Swaps in a minibinder against GldH

The target is the gliding motility lipoprotein GldH from unclassified Bacteroidota, possibly a single domain of it.

Target sequence: MKNSVGLFLLIGLLAVACNRNEPISQFHTFPNATWARFENLDFEFPVEDIEKGYDFTIILKHTAKFPADALSINVVMNTPGGEERIRDHNLFLKDRDGVFIGYETDGIFNRTIKLREGMKFQEPGLVKFDIENLMTKYYTPGIIEIGIVMEVAEE

Starting binder: MKYTVEEAYEKALDEIVGIVIENDEKVKKLLKELKLSSDKRSKYKVKNKLFKYIMENYPIDIDDFVKYFLGEQ

Folding the sequences together gives this model.
């Protein structure tokens, strides 16, 4: 008998423990596990307390049908104050031995990639993200879900 | 002179449209919508519809056009 029940309960307890500053998450699920170029992903997060810092994390679910070592994306963040920040990211999904990274369950790999740590905002409002697929091929197979999680940063 | 991936997609779209636009009202409508789109995100939504429509209705592989303009060696 493995610790499957214990792991499940531990995950649930961690979510409850963050109740006062509970993370906010948004996800995009891809029909047929395929992400097309020009199919941009939009995310919005309300920021009310500007005295706090915030962490933003990308959550990715993919299969072994993903055809490359890395998923290339462009991320645009628009702050409530009107600041726009743009950065390309090369998200490695395989290690240097060509083995997919992360926890795998039933052919699904789960990845957590830190995007920003401790970010503060000058005014309250919506923080908006736009994610662009930068892969060269029109269709990127093997992408099940992409999400962003916003959390209040510790300290 | 080497095209970026984005430039290669623009060139690929121009070439494909030149092939299909004469007799396809859906392509004409989507191209008009694309020209009227004012920001990158709106343009991308129209491009997504356009490329999907083309790949579903014509024997055209967009990746072959993009590869050609990238000059892959």
């Amino acid at each position: 008998m493995k610790n499957s029940v214990g792991l499940f309960l531990l995950i649930g307890l961690l979510a409850v423990a963050c109740n006062r500053n509970e993370p906010i998450s948004q996800f995009h699920t891809f029909p047929n596990a395929t992400w097309a170029r020009f199919e941009n992903l939009d995310f919005e997060f309300p920021v009310e307390d500007i005295e706090k810092g915030y962490d933003f994390t990308i959550i990715l679910k993919h299969t072994a049908k993903f055809p490359a070592d890395a998923l290339s994306i462009n991320v645009v963040m628009n702050t409530p104050g009107g600041e726009e920040r743009i950065r390309d990211h090369n998200l490695f999904l395989k290690d240097r031995d060509g083995v997919f990274i992360g926890y795998e369950t039933d052919g699904i790999f789960n990845r957590t990639i830190k995007l920003r740590e401790g970010m503060k905002f000058q005014e309250p409002g919506l923080v908006k993200f736009d994610i662009e697929n930068l892969m060269t091929k029109y269709y990127t197979p093997g992408i099940i879900e992409i999400g962003i999680v916003m959390e209040v940063a510790e300290e | 002179m080497k095209y970026t991936v984005e430039e290669a997609y623009e060139k690929a779209l121009d070439e494909i449209v030149g092939i299909v636009i004469e007799n396809d009202e859906k392509v004409k409508k989507l191209l008009k919508e694309l020209k009227l789109s004012s920001d990158k995100r709106s343009k991308y939504k129209v491009k997504n519809k356009l490329f999907k429509y083309i790949m579903e209705n014509y024997p055209i592989d967009i990746d072959d056009f993009v590869k050609y303009f990238l000059g892959e060696q």

Every structure and effect described here is a prediction, with no binding measurements behind it.

Problem: The starting binder is the first reference. Its Arg41 forms salt bridges with target Asp42 and Asp130, Asn48 lies against target Phe38 and Glu39, and Phe51 against target Phe38 and Tyr138. What does R41E/N48R/F51I do?

Solution: It is predicted to destabilize the complex greatly, so the reference stays. No reliable binding geometry emerges, and the three swaps cannot be judged separately.

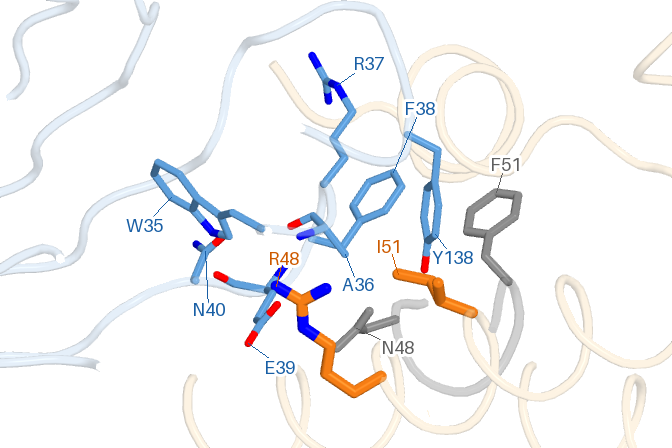
N48R and F51I overlaid on the reference near target Phe38, Glu39 and Tyr138, with old side chains gray, new ones orange and target residues blue. These views use one predicted model apiece and draw its polar contacts as dashes; the text goes by what most predictions agree on, which may be fewer bonds.

Problem: Binder Glu6 pairs with target Arg37. Binder Tyr9 contacts the target's Arg37, Phe38 and Tyr138 and hydrogen-bonds to its backbone at Thr136 and Tyr138. How does E6V/Y9E fare?

Solution: Severe destabilization is predicted, and the candidate is dropped. Its placement is uncertain, plausibly because a salt bridge and a well-connected ring disappear together.

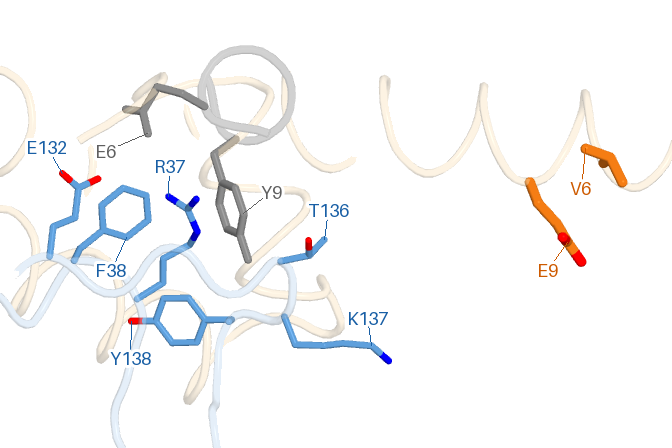
E6V and Y9E overlaid on the reference near target Arg37, Phe38 and Tyr138.

Problem: What about F51I alone, replacing the binder ring that meets target Phe38 and Tyr138?

Solution: This swap is predicted to destabilize the complex sharply and is set aside. No dependable pose remains. In this version of the binder, the smaller, branched isoleucine may not fill the ring's place.

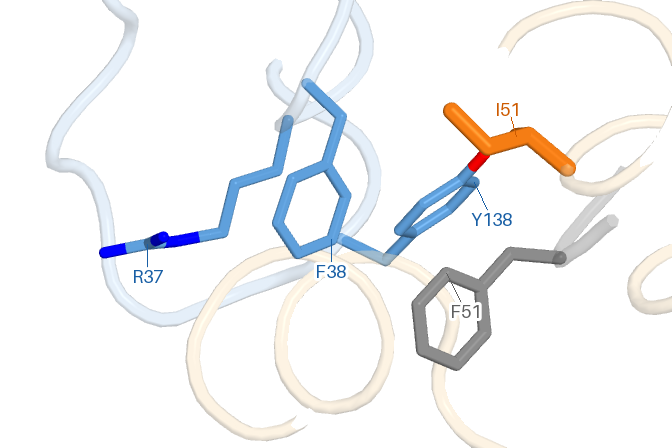
F51I overlaid on the reference beside target Phe38 and Tyr138.

Problem: Binder Val5 rests on target Thr136, and Arg41 reaches the two target aspartates. What follows from V5P/R41K?

Solution: The complex is predicted to be far less stable, leaving the reference unchanged. The candidate has no settled position. Lysine keeps the charge, whereas proline could disturb the first helix, but neither swap is isolated.

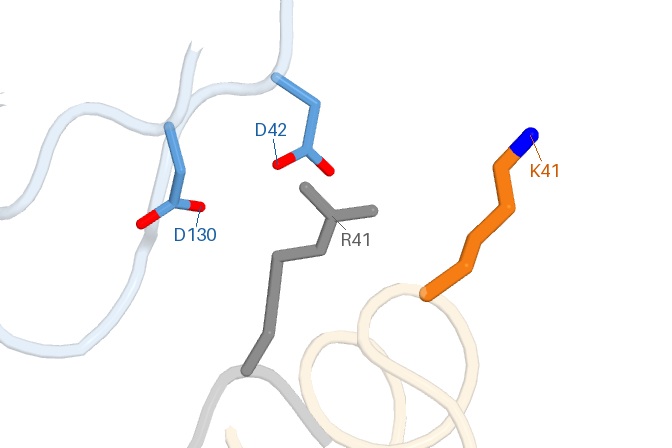
R41K overlaid on the reference near target Asp42 and Asp130.

Problem: What does V5I/N48R/F51I do to the binder positions facing target Thr136, Phe38, Glu39 and Tyr138?

Solution: It is predicted to destabilize the complex heavily and is discarded. The pose is unreliable. F51I, already costly alone in this reference, could be enough to explain it.

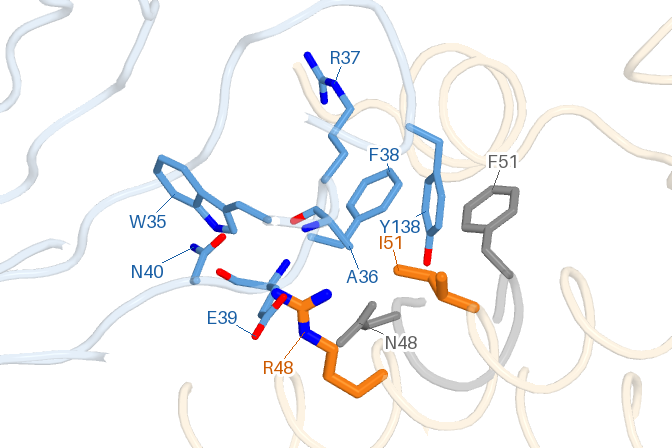
N48R and F51I overlaid on the reference near target Phe38, Glu39 and Tyr138.

Problem: Binder Lys45 only grazes target Asp42, and binder Val66 just brushes target Thr136. What is the effect of K45L/V66I?

Solution: A large loss of stability is predicted, so neither swap is kept. The model cannot place the candidate with assurance, and such faint original contacts do not explain why.

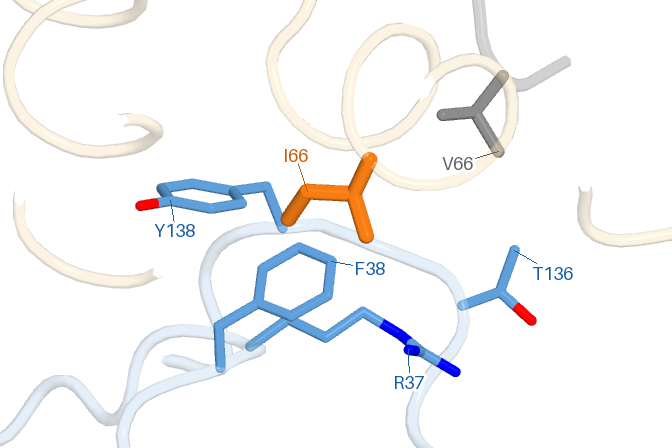
V66I overlaid on the reference near target Thr136 and Tyr138.

Problem: How does R41E/N48R fare, given that binder Arg41 pairs with target Asp42 and Asp130 while Asn48 touches target Phe38 and Glu39?

Solution: The pair is predicted to stabilize the complex and becomes the reference. Arg48 keeps both contacts and adds a salt bridge to target Glu39. Glu41 gives up its predecessor's salt bridges and sits near the like-charged target Asp42. The arginine seems the likelier source of the gain, though the swaps come together.

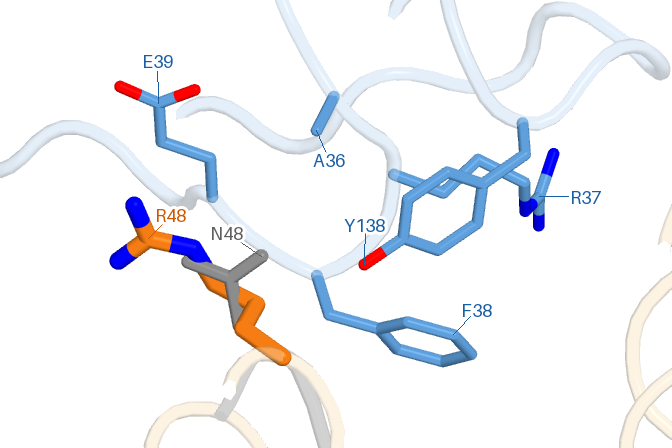
N48R beside target Phe38 and Glu39.

Problem: Binder Tyr44 lies against target Phe38, Asn40 and Glu132, hydrogen-bonding to the last, and Arg48 pairs with target Glu39. What does Y44E/R48S bring?

Solution: Strong destabilization is predicted, and the reference holds. No trustworthy pose is found. Both swaps probably take packing away from target Phe38, and Glu44 would bring negative charge toward target Glu132.

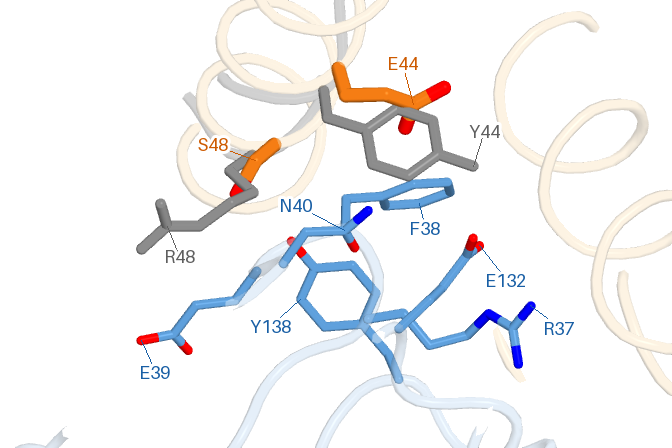
Y44E and R48S overlaid on the reference near target Phe38, Glu39 and Glu132.

Problem: Binder Arg48 spans target Phe38 and Glu39, while Val66 skims target Thr136. What happens with R48Y/V66T?

Solution: The candidate is predicted to destabilize the complex greatly and goes no further. Its docking is uncertain. Tyrosine cannot supply arginine's charge, and threonine makes position 66 more polar; either might matter.

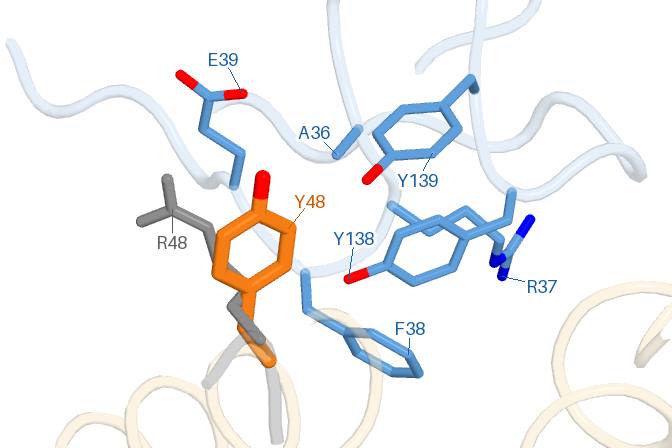
R48Y overlaid on the reference near target Phe38 and Glu39.

Problem: Pro59 sits in a binder loop with no lasting target contact. What does P59K do?

Solution: It is predicted to destabilize the complex severely, so proline stays. Lys59 makes no lasting contact either, leaving the result unexplained by the interface. Proline's rigid backbone may help shape the loop.

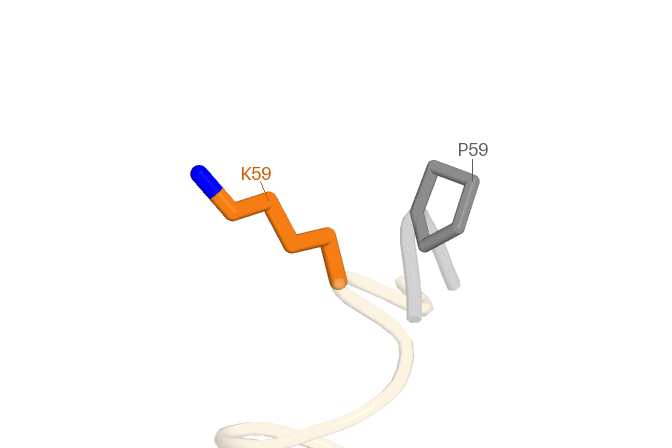
P59K, with no target residue near enough to be drawn.

Problem: Binder Val5 now only brushes target Arg37 and Thr136, while Ile21 in a loop and Ile54 in the third helix have no consistent target contact. How does V5I/I21G/I54L perform?

Solution: Stabilization is predicted, and all three swaps enter the reference. Ile5 packs against target Thr136, perhaps helped by its extra carbon. Gly21 and Leu54 still make no consistent contact but could adjust the binder's fold, so no single swap earns the credit.

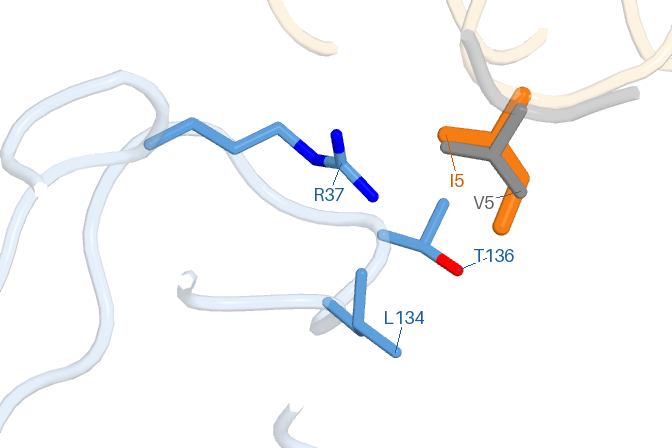
V5I near target Arg37, Leu134 and Thr136.

Problem: Binder Tyr9, Tyr44 and Arg48 all touch target Phe38, and both tyrosines also hydrogen-bond to the target. What comes of Y9I/Y44R/R48Q?

Solution: The predicted complex is much less stable, and the candidate is rejected. It lacks a credible pose, possibly because two rings and their hydroxyls are removed at once.

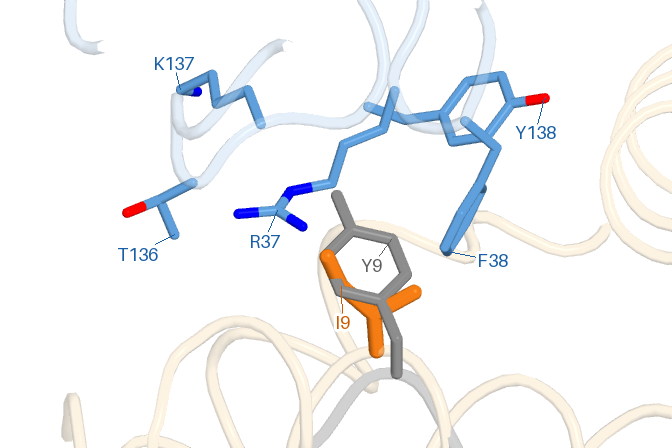
Y9I overlaid on the reference near target Arg37, Phe38 and Tyr138.

Problem: Binder Arg48 lies on target Phe38 and Glu39, and Phe51 on target Phe38 and Tyr138. What does R48Y/F51L change?

Solution: It is predicted to destabilize the complex substantially and is not adopted. The binding geometry is unresolved. Tyr48 has now appeared in two unsuccessful candidates and may fit poorly, but it is never tested alone.

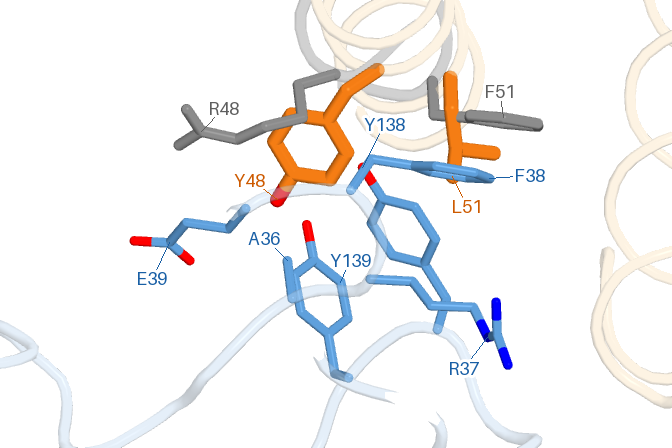
R48Y and F51L overlaid on the reference near target Phe38, Glu39 and Tyr138.

Problem: Binder Lys47 and Arg48 both lean on target Phe38, with Arg48 also meeting target Glu39. How does K47I/R48I fare?

Solution: A steep fall in stability is predicted, so the reference stands. No convincing arrangement appears. Long, flexible, positive side chains may suit this aromatic and acidic patch better than short, branched ones.

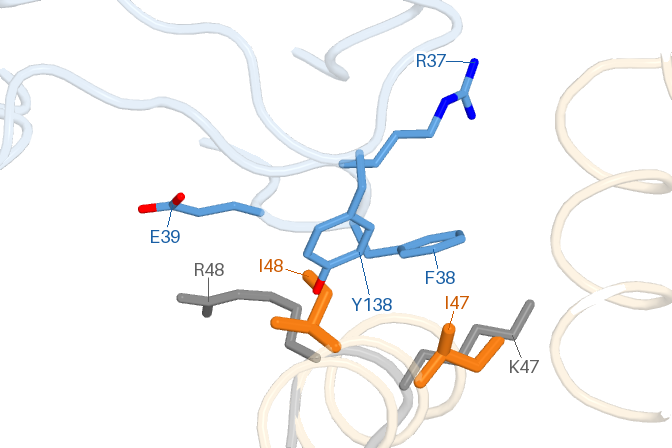
K47I and R48I overlaid on the reference near target Phe38 and Glu39.

Problem: Binder Asp63 touches target Lys137 and hydrogen-bonds to the backbone of target Tyr138. What does D63N do?

Solution: This swap is predicted to destabilize the complex greatly, and aspartate is retained. The pose becomes unreliable. Asparagine is similar in size, which suggests that the negative charge matters, both near the lysine and as a stronger hydrogen-bond acceptor.

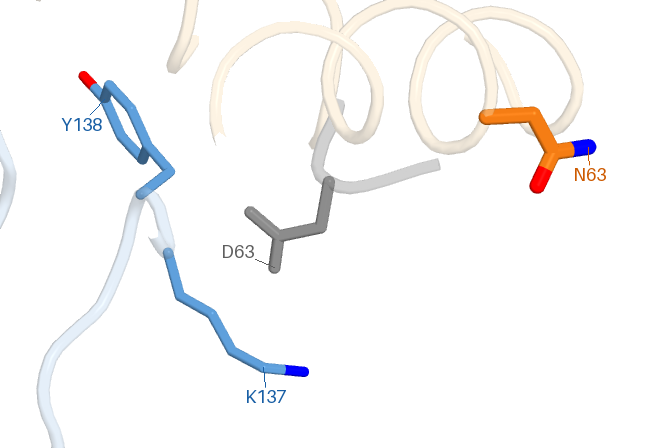
D63N overlaid on the reference beside target Lys137 and Tyr138.

Problem: Binder Phe51 still meets target Phe38 and Tyr138. What does F51I do in the current reference?

Solution: Here it is predicted to stabilize the complex, and it is kept. Ile51 contacts both rings, although binder Met55 loses touch with target Tyr138. The contacts do not explain the reversal. The opening candidate was simply R41E/N48R plus F51I and fared badly, so the difference presumably lies in V5I/I21G/I54L. Leu54, about one helical turn away, might change the room available.

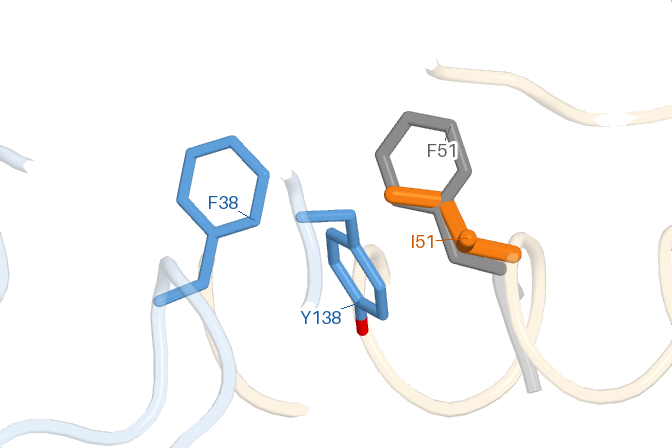
F51I beside target Phe38 and Tyr138.

The best design overall carries V5I/I21G/R41E/N48R/F51I/I54L and is predicted, with a confidently modelled interface, to form a far more stable complex than the starting binder.

Final binder: MKYTIEEAYEKALDEIVGIVGENDEKVKKLLKELKLSSDKESKYKVKRKLIKYLMENYPIDIDDFVKYFLGEQ

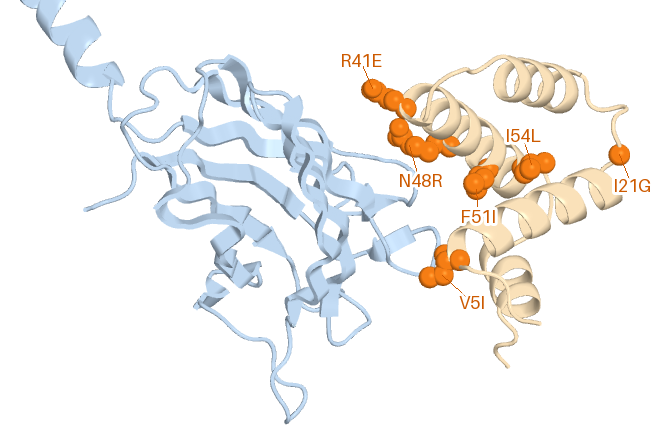
The whole final complex, with the target pale blue, the binder pale orange and the changed side chains as orange spheres.

The predictions favor a binder that surrounds the target's loop residues Phe38 and Tyr138. That means tyrosines at binder positions 9 and 44, which both pack and hydrogen-bond, long positive side chains at 47 and 48, and a hydrophobic residue at 51, where the choice between phenylalanine and isoleucine depends on the rest of the binder. In the final model, binder Met55 and Ile62 add packing on target Tyr139 and Tyr138, respectively.

Around this center, the favored design keeps aspartate at 63 beside target Lys137, and salt bridges from binder Glu6 to target Arg37 and from binder Lys40 to target Glu132. The original salt bridges at binder position 41 appear dispensable, at least alongside Arg48. The predictions argue against neutralizing binder Asp63, replacing the loop's Pro59 with lysine, or removing Tyr9, Tyr44 or Arg48, although those three are only ever replaced together with other swaps.